Student: The target is a DUF2344 domain-containing protein from Eubacteriales.

Its sequence is: MTEKNIRAPEPRVVRLKFIKVGALQYISHLDLQRTMARVLARSRIPVWYTEGFNPHIKLVFAAPLAVGVESVCEFLDIRVTGEIPCGEIVRRLNDELTDELRVVEAYYPDTKFSEIAAADYVYKIKTAGAGEELASKIKKYLTTPPVMVTRKTKSGEQEIDIAKIISRLEVSFSEAEGIVEMSARLPAGSSLSISPELPIDALRAGGLILAGDITEEGYSILRTRLLFADGREFW

The starting minibinder is: MYLSADEYELFSEISSKALDDEEYAKKAIDAAGIDDDDLLSDEAKEIKKKMRKKGFIPKQLAQFAMLLYRLYYLYYRD

In silico complex, binder last:
Amino acid sequence: MTEKNIRAPEPRVVRLKFIKVGALQYISHLDLQRTMARVLARSRIPVWYTEGFNPHIKLVFAAPLAVGVESVCEFLDIRVTGEIPCGEIVRRLNDELTDELRVVEAYYPDTKFSEIAAADYVYKIKTAGAGEELASKIKKYLTTPPVMVTRKTKSGEQEIDIAKIISRLEVSFSEAEGIVEMSARLPAGSSLSISPELPIDALRAGGLILAGDITEEGYSILRTRLLFADGREFW
Amino acid sequence: MYLSADEYELFSEISSKALDDEEYAKKAIDAAGIDDDDLLSDEAKEIKKKMRKKGFIPKQLAQFAMLLYRLYYLYYRD
């Protein structure tokens, strides 16, 4: 009856896919991290804590999401130390979350977040003059170089030609809602990541949108997919 | 309606403090959500003064109250 093996459970990486929409689109990444750590602790999922003087739950998020952008495709890797089915992880987390911040699946990943290269976005733009003609002007503008915008980087400001950066651009008018709808693919990788606000900035600078009454105009941005370099959906 | 860059900055400052201090969180929710300043504590009045200095109208204050309450519920529940 002598067992010499003293073993801690081997941690296993679990990837959570979650949505972040509605009012919660406005919380910072730091506040999201703090909130998710609190929710994980409250859910009693057996999460792995870092070793050392100040143990904490290791949270690894995929591509950053800009404040004010909604998403249905956020990813978070955690480490789990016990035997718990992924479906139970989803259930316990969602019992502690809300409709605006909700886990849609959990699984054991075989990819790295560094493999993310691009993101797809859908825009809804309520603006004076919305119609088929404006939608055509917007598509022509954003696909006809040069369209220069200022991008902030670690080393300062950089001018880029957003018309050469946007791919998969589609623009249409929704008569039912009276809005311009736009979809676009932008770089979202470690070597190049483009804010989804930049197409909006370019359109405003060009005088095409949002030049009227601020109480009647506005826009929303939804991240719908993260993608590998070859265009397959990241998972 | 979307939040401007100045509105994001103020909300981020308040939400960060709210996650550090539950009593501050309650006062910030009151500051944004209660129209009658006579019902506010001294600290909540000071928070509301900061919001008014940024030019927030009552409709934007109600929006902030909802944002702060949802964050509070997620973070501090149970």

Tutor: All structures and binding effects here are computed rather than measured, so they may be mistaken.

Student: What does Y2→R do in the binder's N-terminal loop?

Tutor: Predicted affinity is higher than for the starting design. The tyrosine rests against target Y219. Arginine keeps that contact, hydrogen-bonds to Y219 and the backbone of target G68, and forms a salt bridge with target E197. Binder L3 also gains a backbone hydrogen bond to target Y26. A long side chain with a charged tip probably helps by reaching these polar partners. This mutant becomes the best design so far.

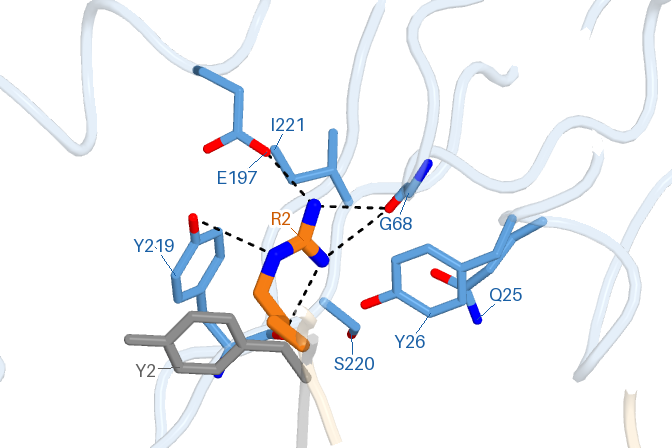
Y2→R near target G68, E197 and Y219, with the old side chain in gray, the new one in orange and target residues in blue. Here and below, any dashes link polar atoms that lie close in one sampled model; the discussion ignores those that don't recur across predictions.

Student: What about Y73→F in the binder's fourth helix?

Tutor: That swap is predicted to be neutral. Either ring lies against target T98, which suggests that the tyrosine's hydroxyl adds little. The best design so far keeps Y73.

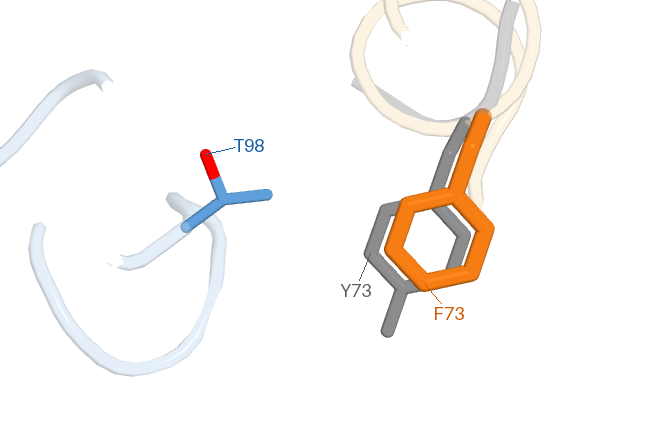
Y73→F beside target T98.

Student: Suppose D20→T in the first helix comes with Y76→Q and R77→E near the C-terminus.

Tutor: Predicted binding is far weaker. In the best design so far, binder D20 forms a salt bridge with target R34, and binder R77 forms one with target E96 while hydrogen-bonding to the backbone of target D95. Binder Y76 only grazes target R38. The mutant cannot be placed reliably, but losing those charge pairs and bringing a negative charge toward E96 are plausible causes. None of the swaps is kept.

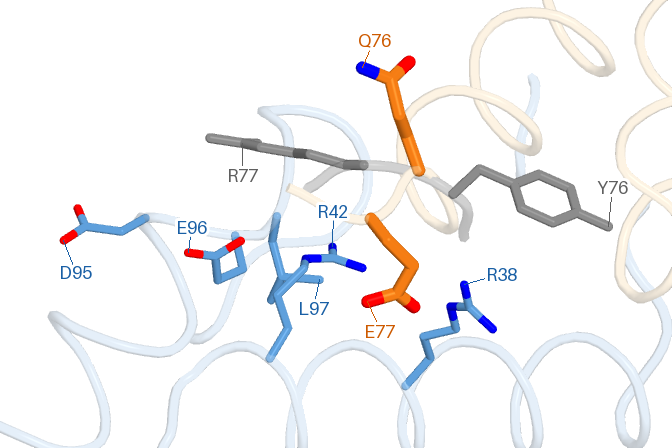
R77→E and Y76→Q laid onto the earlier design's pose, near target R38, R42, D95 and E96.

Student: How does R2→Y fare with L67→Y and L71→F in the fourth helix?

Tutor: It underperforms in silico by a wide margin and is dropped. Binder L67 normally sits against target A23 and Y26, and binder L71 against target I27. Aromatic rings may be too bulky there, and the salt bridge from binder R2 is given up too. With no dependable model of the complex, the blame can't be divided.

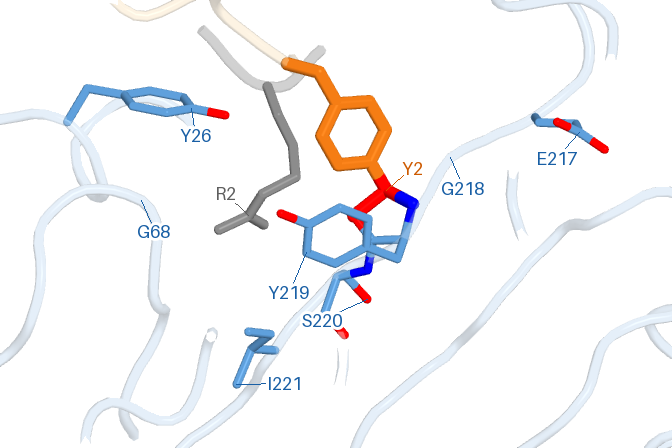
R2→Y near target Y26, G68 and Y219.

Student: And M1→K, L3→V and Y76→R together?

Tutor: Predicted affinity is much lower, so the best design so far stands. Before the swaps, binder M1 and L3 make backbone hydrogen bonds to target Y26, and L3 also leans on it. Valine may be too short for that, while arginine at binder position 76 could be repelled by target R38. These are only inferences, since the mutant's placement is uncertain.

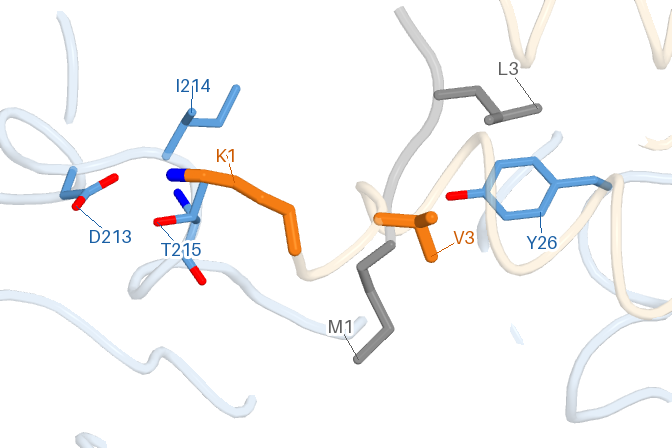
M1→K and L3→V laid onto the earlier design's pose, near target Y26, I214 and T215.

Student: What happens with R2→W and R77→K, plus L19→Y in the first helix?

Tutor: This mutant is predicted to bind far more weakly and is set aside. Tryptophan only brushes target Y26 and Y219, without the arginine's hydrogen bonds or salt bridge. Lysine preserves the contacts of binder R77, making it the least obvious suspect. Binder Y19 still touches target D31 and R34, but trades the leucine's backbone hydrogen bond to R34 for bonds to target T35 and the D31 backbone. Elsewhere, binder F11 loses contact with target Y26, and binder Y75 with target T35. The larger rings may be disturbing the surrounding fit.

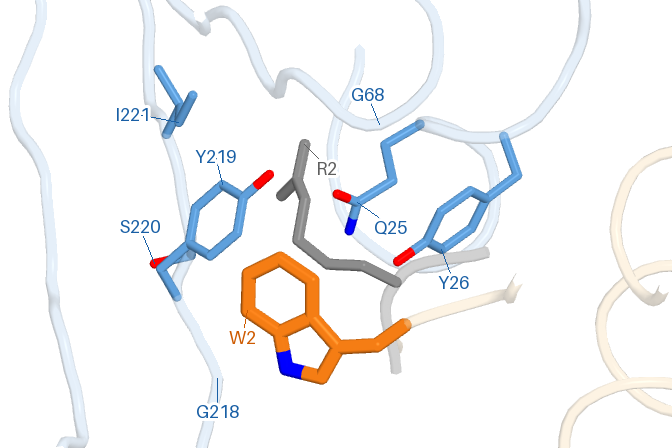
R2→W near target Y26, G68 and Y219.

Student: What does L19→R do alone?

Tutor: It is predicted to be strongly deleterious, and leucine stays. Binder L19 fits against D31 and R34 on a target helix. Arginine might seem a partner for D31, but it also brings extra length and a positive charge next to R34. Crowding or repulsion could be responsible, though no trustworthy bound arrangement emerges to show which.

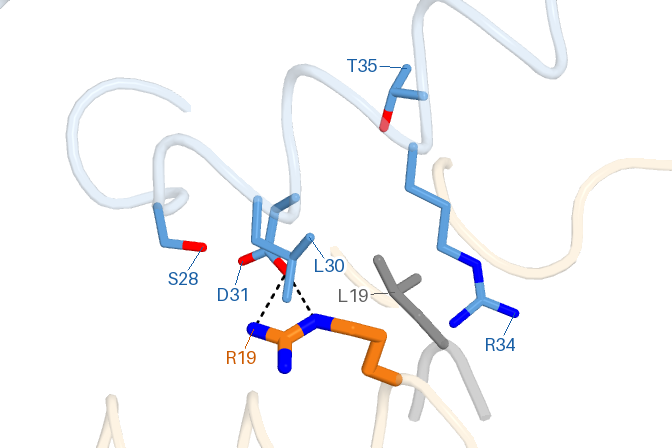
L19→R beside target D31, R34 and T35.

Student: How about R70→I in the fourth helix?

Tutor: Predicted binding is stronger. The arginine's salt bridge with target E100 goes, and isoleucine nestles against target L24 and E100. Binder Q63 gains contact with target Y26 and binder L67 with target L24, although some contacts disappear, including that of binder L74 with L24. In this setting, nonpolar contact around L24 seems to repay the lost charge pair. The best design so far now carries R2 and I70.

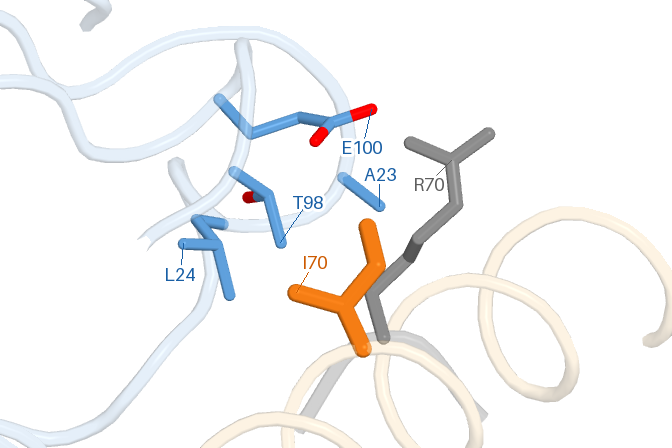
R70→I near target L24 and E100.

Student: What if the first helix takes Y8→I, S15→K and L19→E?

Tutor: Predicted affinity is far lower, and the swaps are discarded. They replace the binder's Y8 ring against target V67, its S15 hydrogen bond to target D31, and its L19 contact with target D31 and R34. Glutamate near D31 may be repelled, and lysine may be too long for the serine's place, but the prediction settles on no clear binding mode.

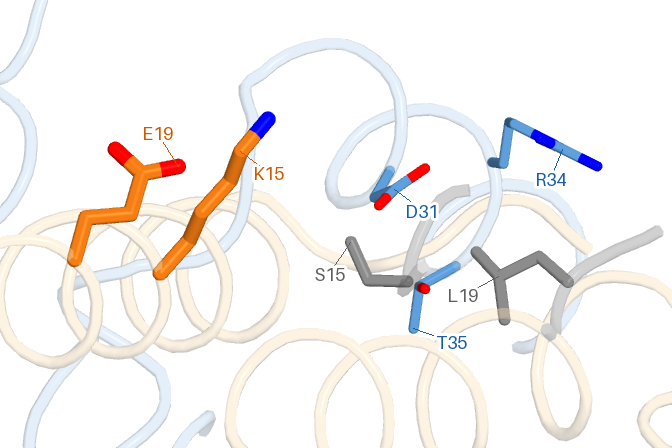
L19→E and S15→K laid onto the earlier design's pose, near target D31, R34 and T35.

Student: And R2→K, L3→V and R77→L, in the binder's terminal loops?

Tutor: That combination is predicted to bind much more weakly and isn't carried forward. Leucine cannot reproduce the salt bridge from binder R77 to target E96. Lysine keeps the charge of binder R2 but may not span target E197 and G68, and valine has less reach toward target Y26. Any of these could matter, as the mutant's position on the target is unresolved.

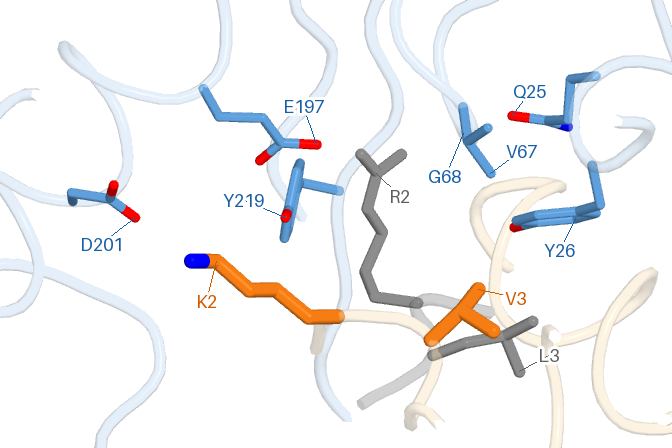
R2→K and L3→V near target Y26, G68, E197 and Y219.

Student: What does M1→F do at the very start of the chain?

Tutor: It underperforms in silico, so methionine remains. The backbone hydrogen bond from binder M1 to target Y26 is lost, and the new ring hardly meets that tyrosine. Binder L3 gains a backbone bond to Y26, but binder Q63 and L67 lose touch with target Y26 and L24, respectively. Phenylalanine may shift the terminus while offering little in return.

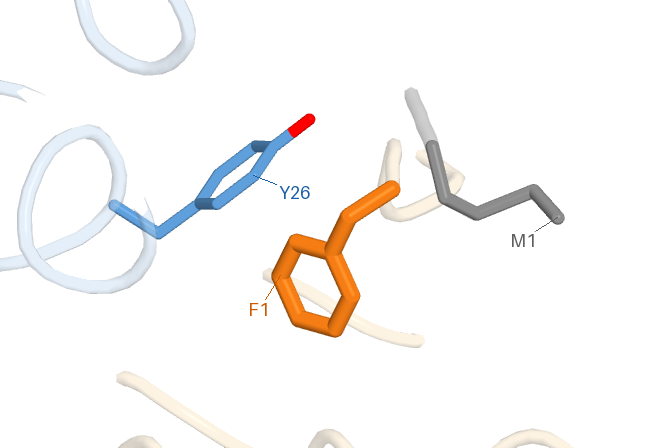
M1→F beside target Y26.

Student: What is the outcome for L19→W?

Tutor: Predicted binding is much weaker, and leucine is retained. Tryptophan hydrogen-bonds to target D31 and lies across D31, R34 and T35. However, the backbone bond to R34 goes, as does the salt bridge from binder D20 to R34, and binder Q63 and M66 part from target Y26 and A23. The large ring seems to win local contacts at the expense of the wider interface.

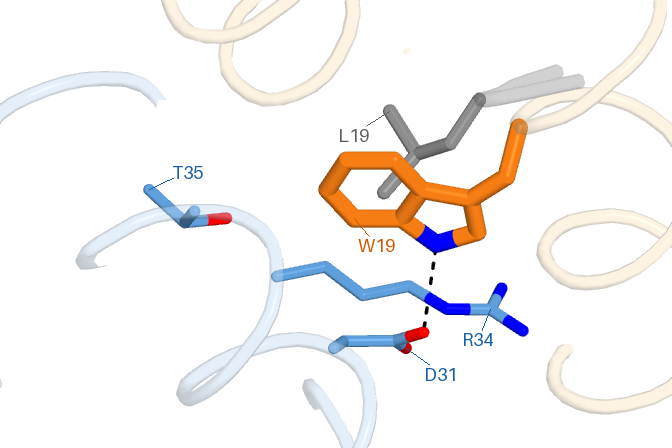
L19→W beside target D31, R34 and T35.

Student: How does R2→Y fare with Q63→A and L67→A in the fourth helix?

Tutor: It is predicted to bind more tightly and becomes the best design so far. Binder Y2 gives up the salt bridge to target E197 but settles among target R204, L210, I214, G218 and Y219, a broader and partly hydrophobic surface that suits a ring. Binder A63 only skims target Y26, and A67 keeps just target A23 of the leucine's partners. Meanwhile, binder M1 and Y8 come to rest on Y26. Since arginine ranks above tyrosine in the starting background, the alanines may let the binder sit differently, but no mutant isolates their effect.

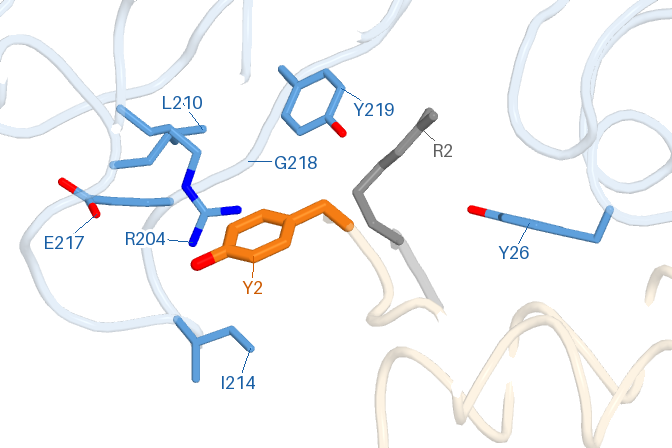
R2→Y among target R204, L210, I214, G218 and Y219.

Student: What about Y2→S with M66→I and L74→K in the fourth helix?

Tutor: Together they are predicted to be highly deleterious, and none is kept. Serine removes the ring just described, and isoleucine changes the shape facing target A23. Binder L74 normally tucks against target T35, L97, T98 and L101, a largely nonpolar site where burying a charge would probably be costly. The mutant has no credible docked structure to check this against.

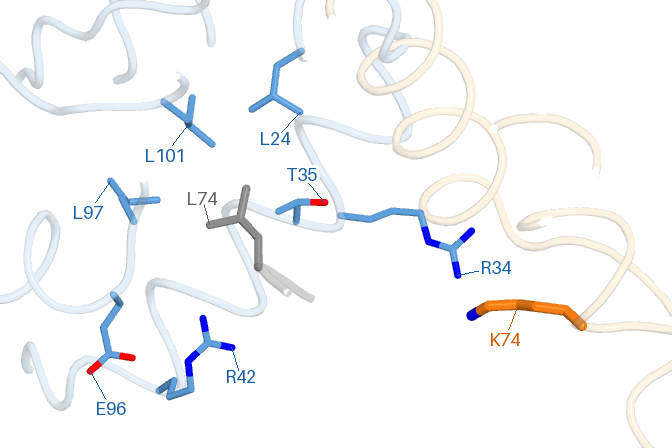
L74→K laid onto the earlier design's pose, near target L24, T35, L97 and L101.

Student: And F11→M and S15→T in the first helix, with I70→R?

Tutor: This mutant outperforms the best design so far in silico, and all three swaps are kept. Binder M11 holds the phenylalanine's contact with target Y26 but not I27, and binder T15 preserves the hydrogen bond to target D31. Binder R70 regains its salt bridge with target E100 while also touching target L24, which may be why arginine suits this background. Binder I57 also gains contact with target I214. The contacts don't reveal which swap drives the gain.

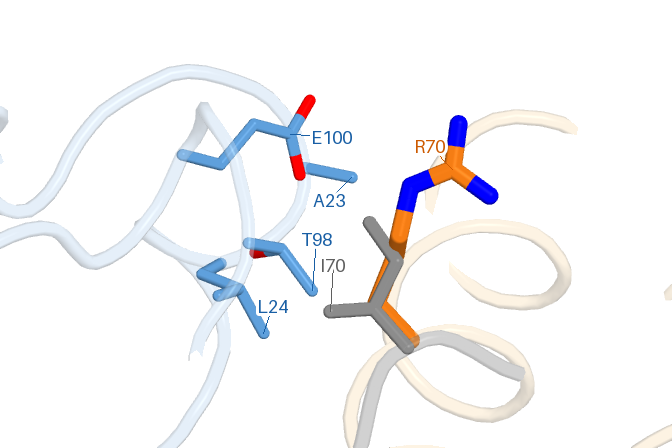
I70→R near target L24 and E100.

Student: Which design ranks highest overall?

Tutor: That last mutant does, with far higher predicted affinity than the start and a confidently modelled interface. It differs from the start by F11→M, S15→T, Q63→A and L67→A.

Its sequence is: MYLSADEYELMSEITSKALDDEEYAKKAIDAAGIDDDDLLSDEAKEIKKKMRKKGFIPKQLAAFAMALYRLYYLYYRD

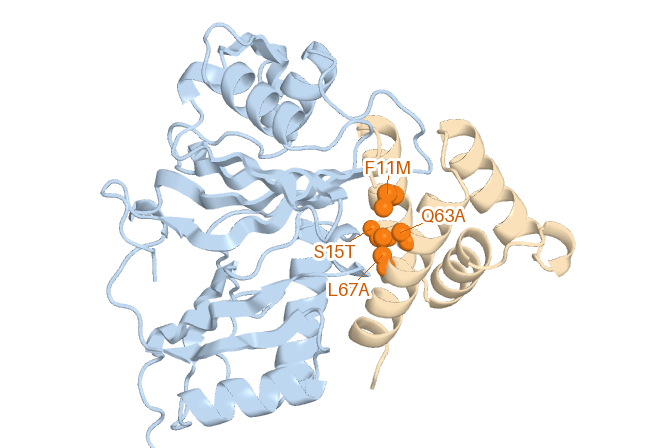
The whole final complex, with the target in pale blue, the binder in pale orange and side chains that differ from the start as orange spheres.

Student: So what does this target want from a binder?

Tutor: The predictions favor nonpolar or aromatic side chains around target Y26, supplied by binder M1, L3, Y8 and M11. They also favor leucines at binder positions 71 and 74, against target I27 and L97, and accept either tyrosine or phenylalanine at 73. Polar contacts complete the interface: a small hydroxyl side chain at binder position 15 meets target D31, and binder D20 and R77 pair with target R34 and E96. Most of this rests on contacts and combined swaps, and binder Y75, lying along target R34, T35 and R38, is never varied.

Some preferences depend on context. Binder position 2 does well as arginine reaching target E197, or as tyrosine against target L210 and I214 when alanines occupy 63 and 67. Position 70 does well as isoleucine or arginine when it touches target L24.

The clearest predicted warning is against replacing binder L19 with a larger residue such as arginine or tryptophan. Phenylalanine at position 1 is also disfavored. Less certainly, the predictions argue against rings at 67 and 71, a charge at 74, and losing the positive charge at 77.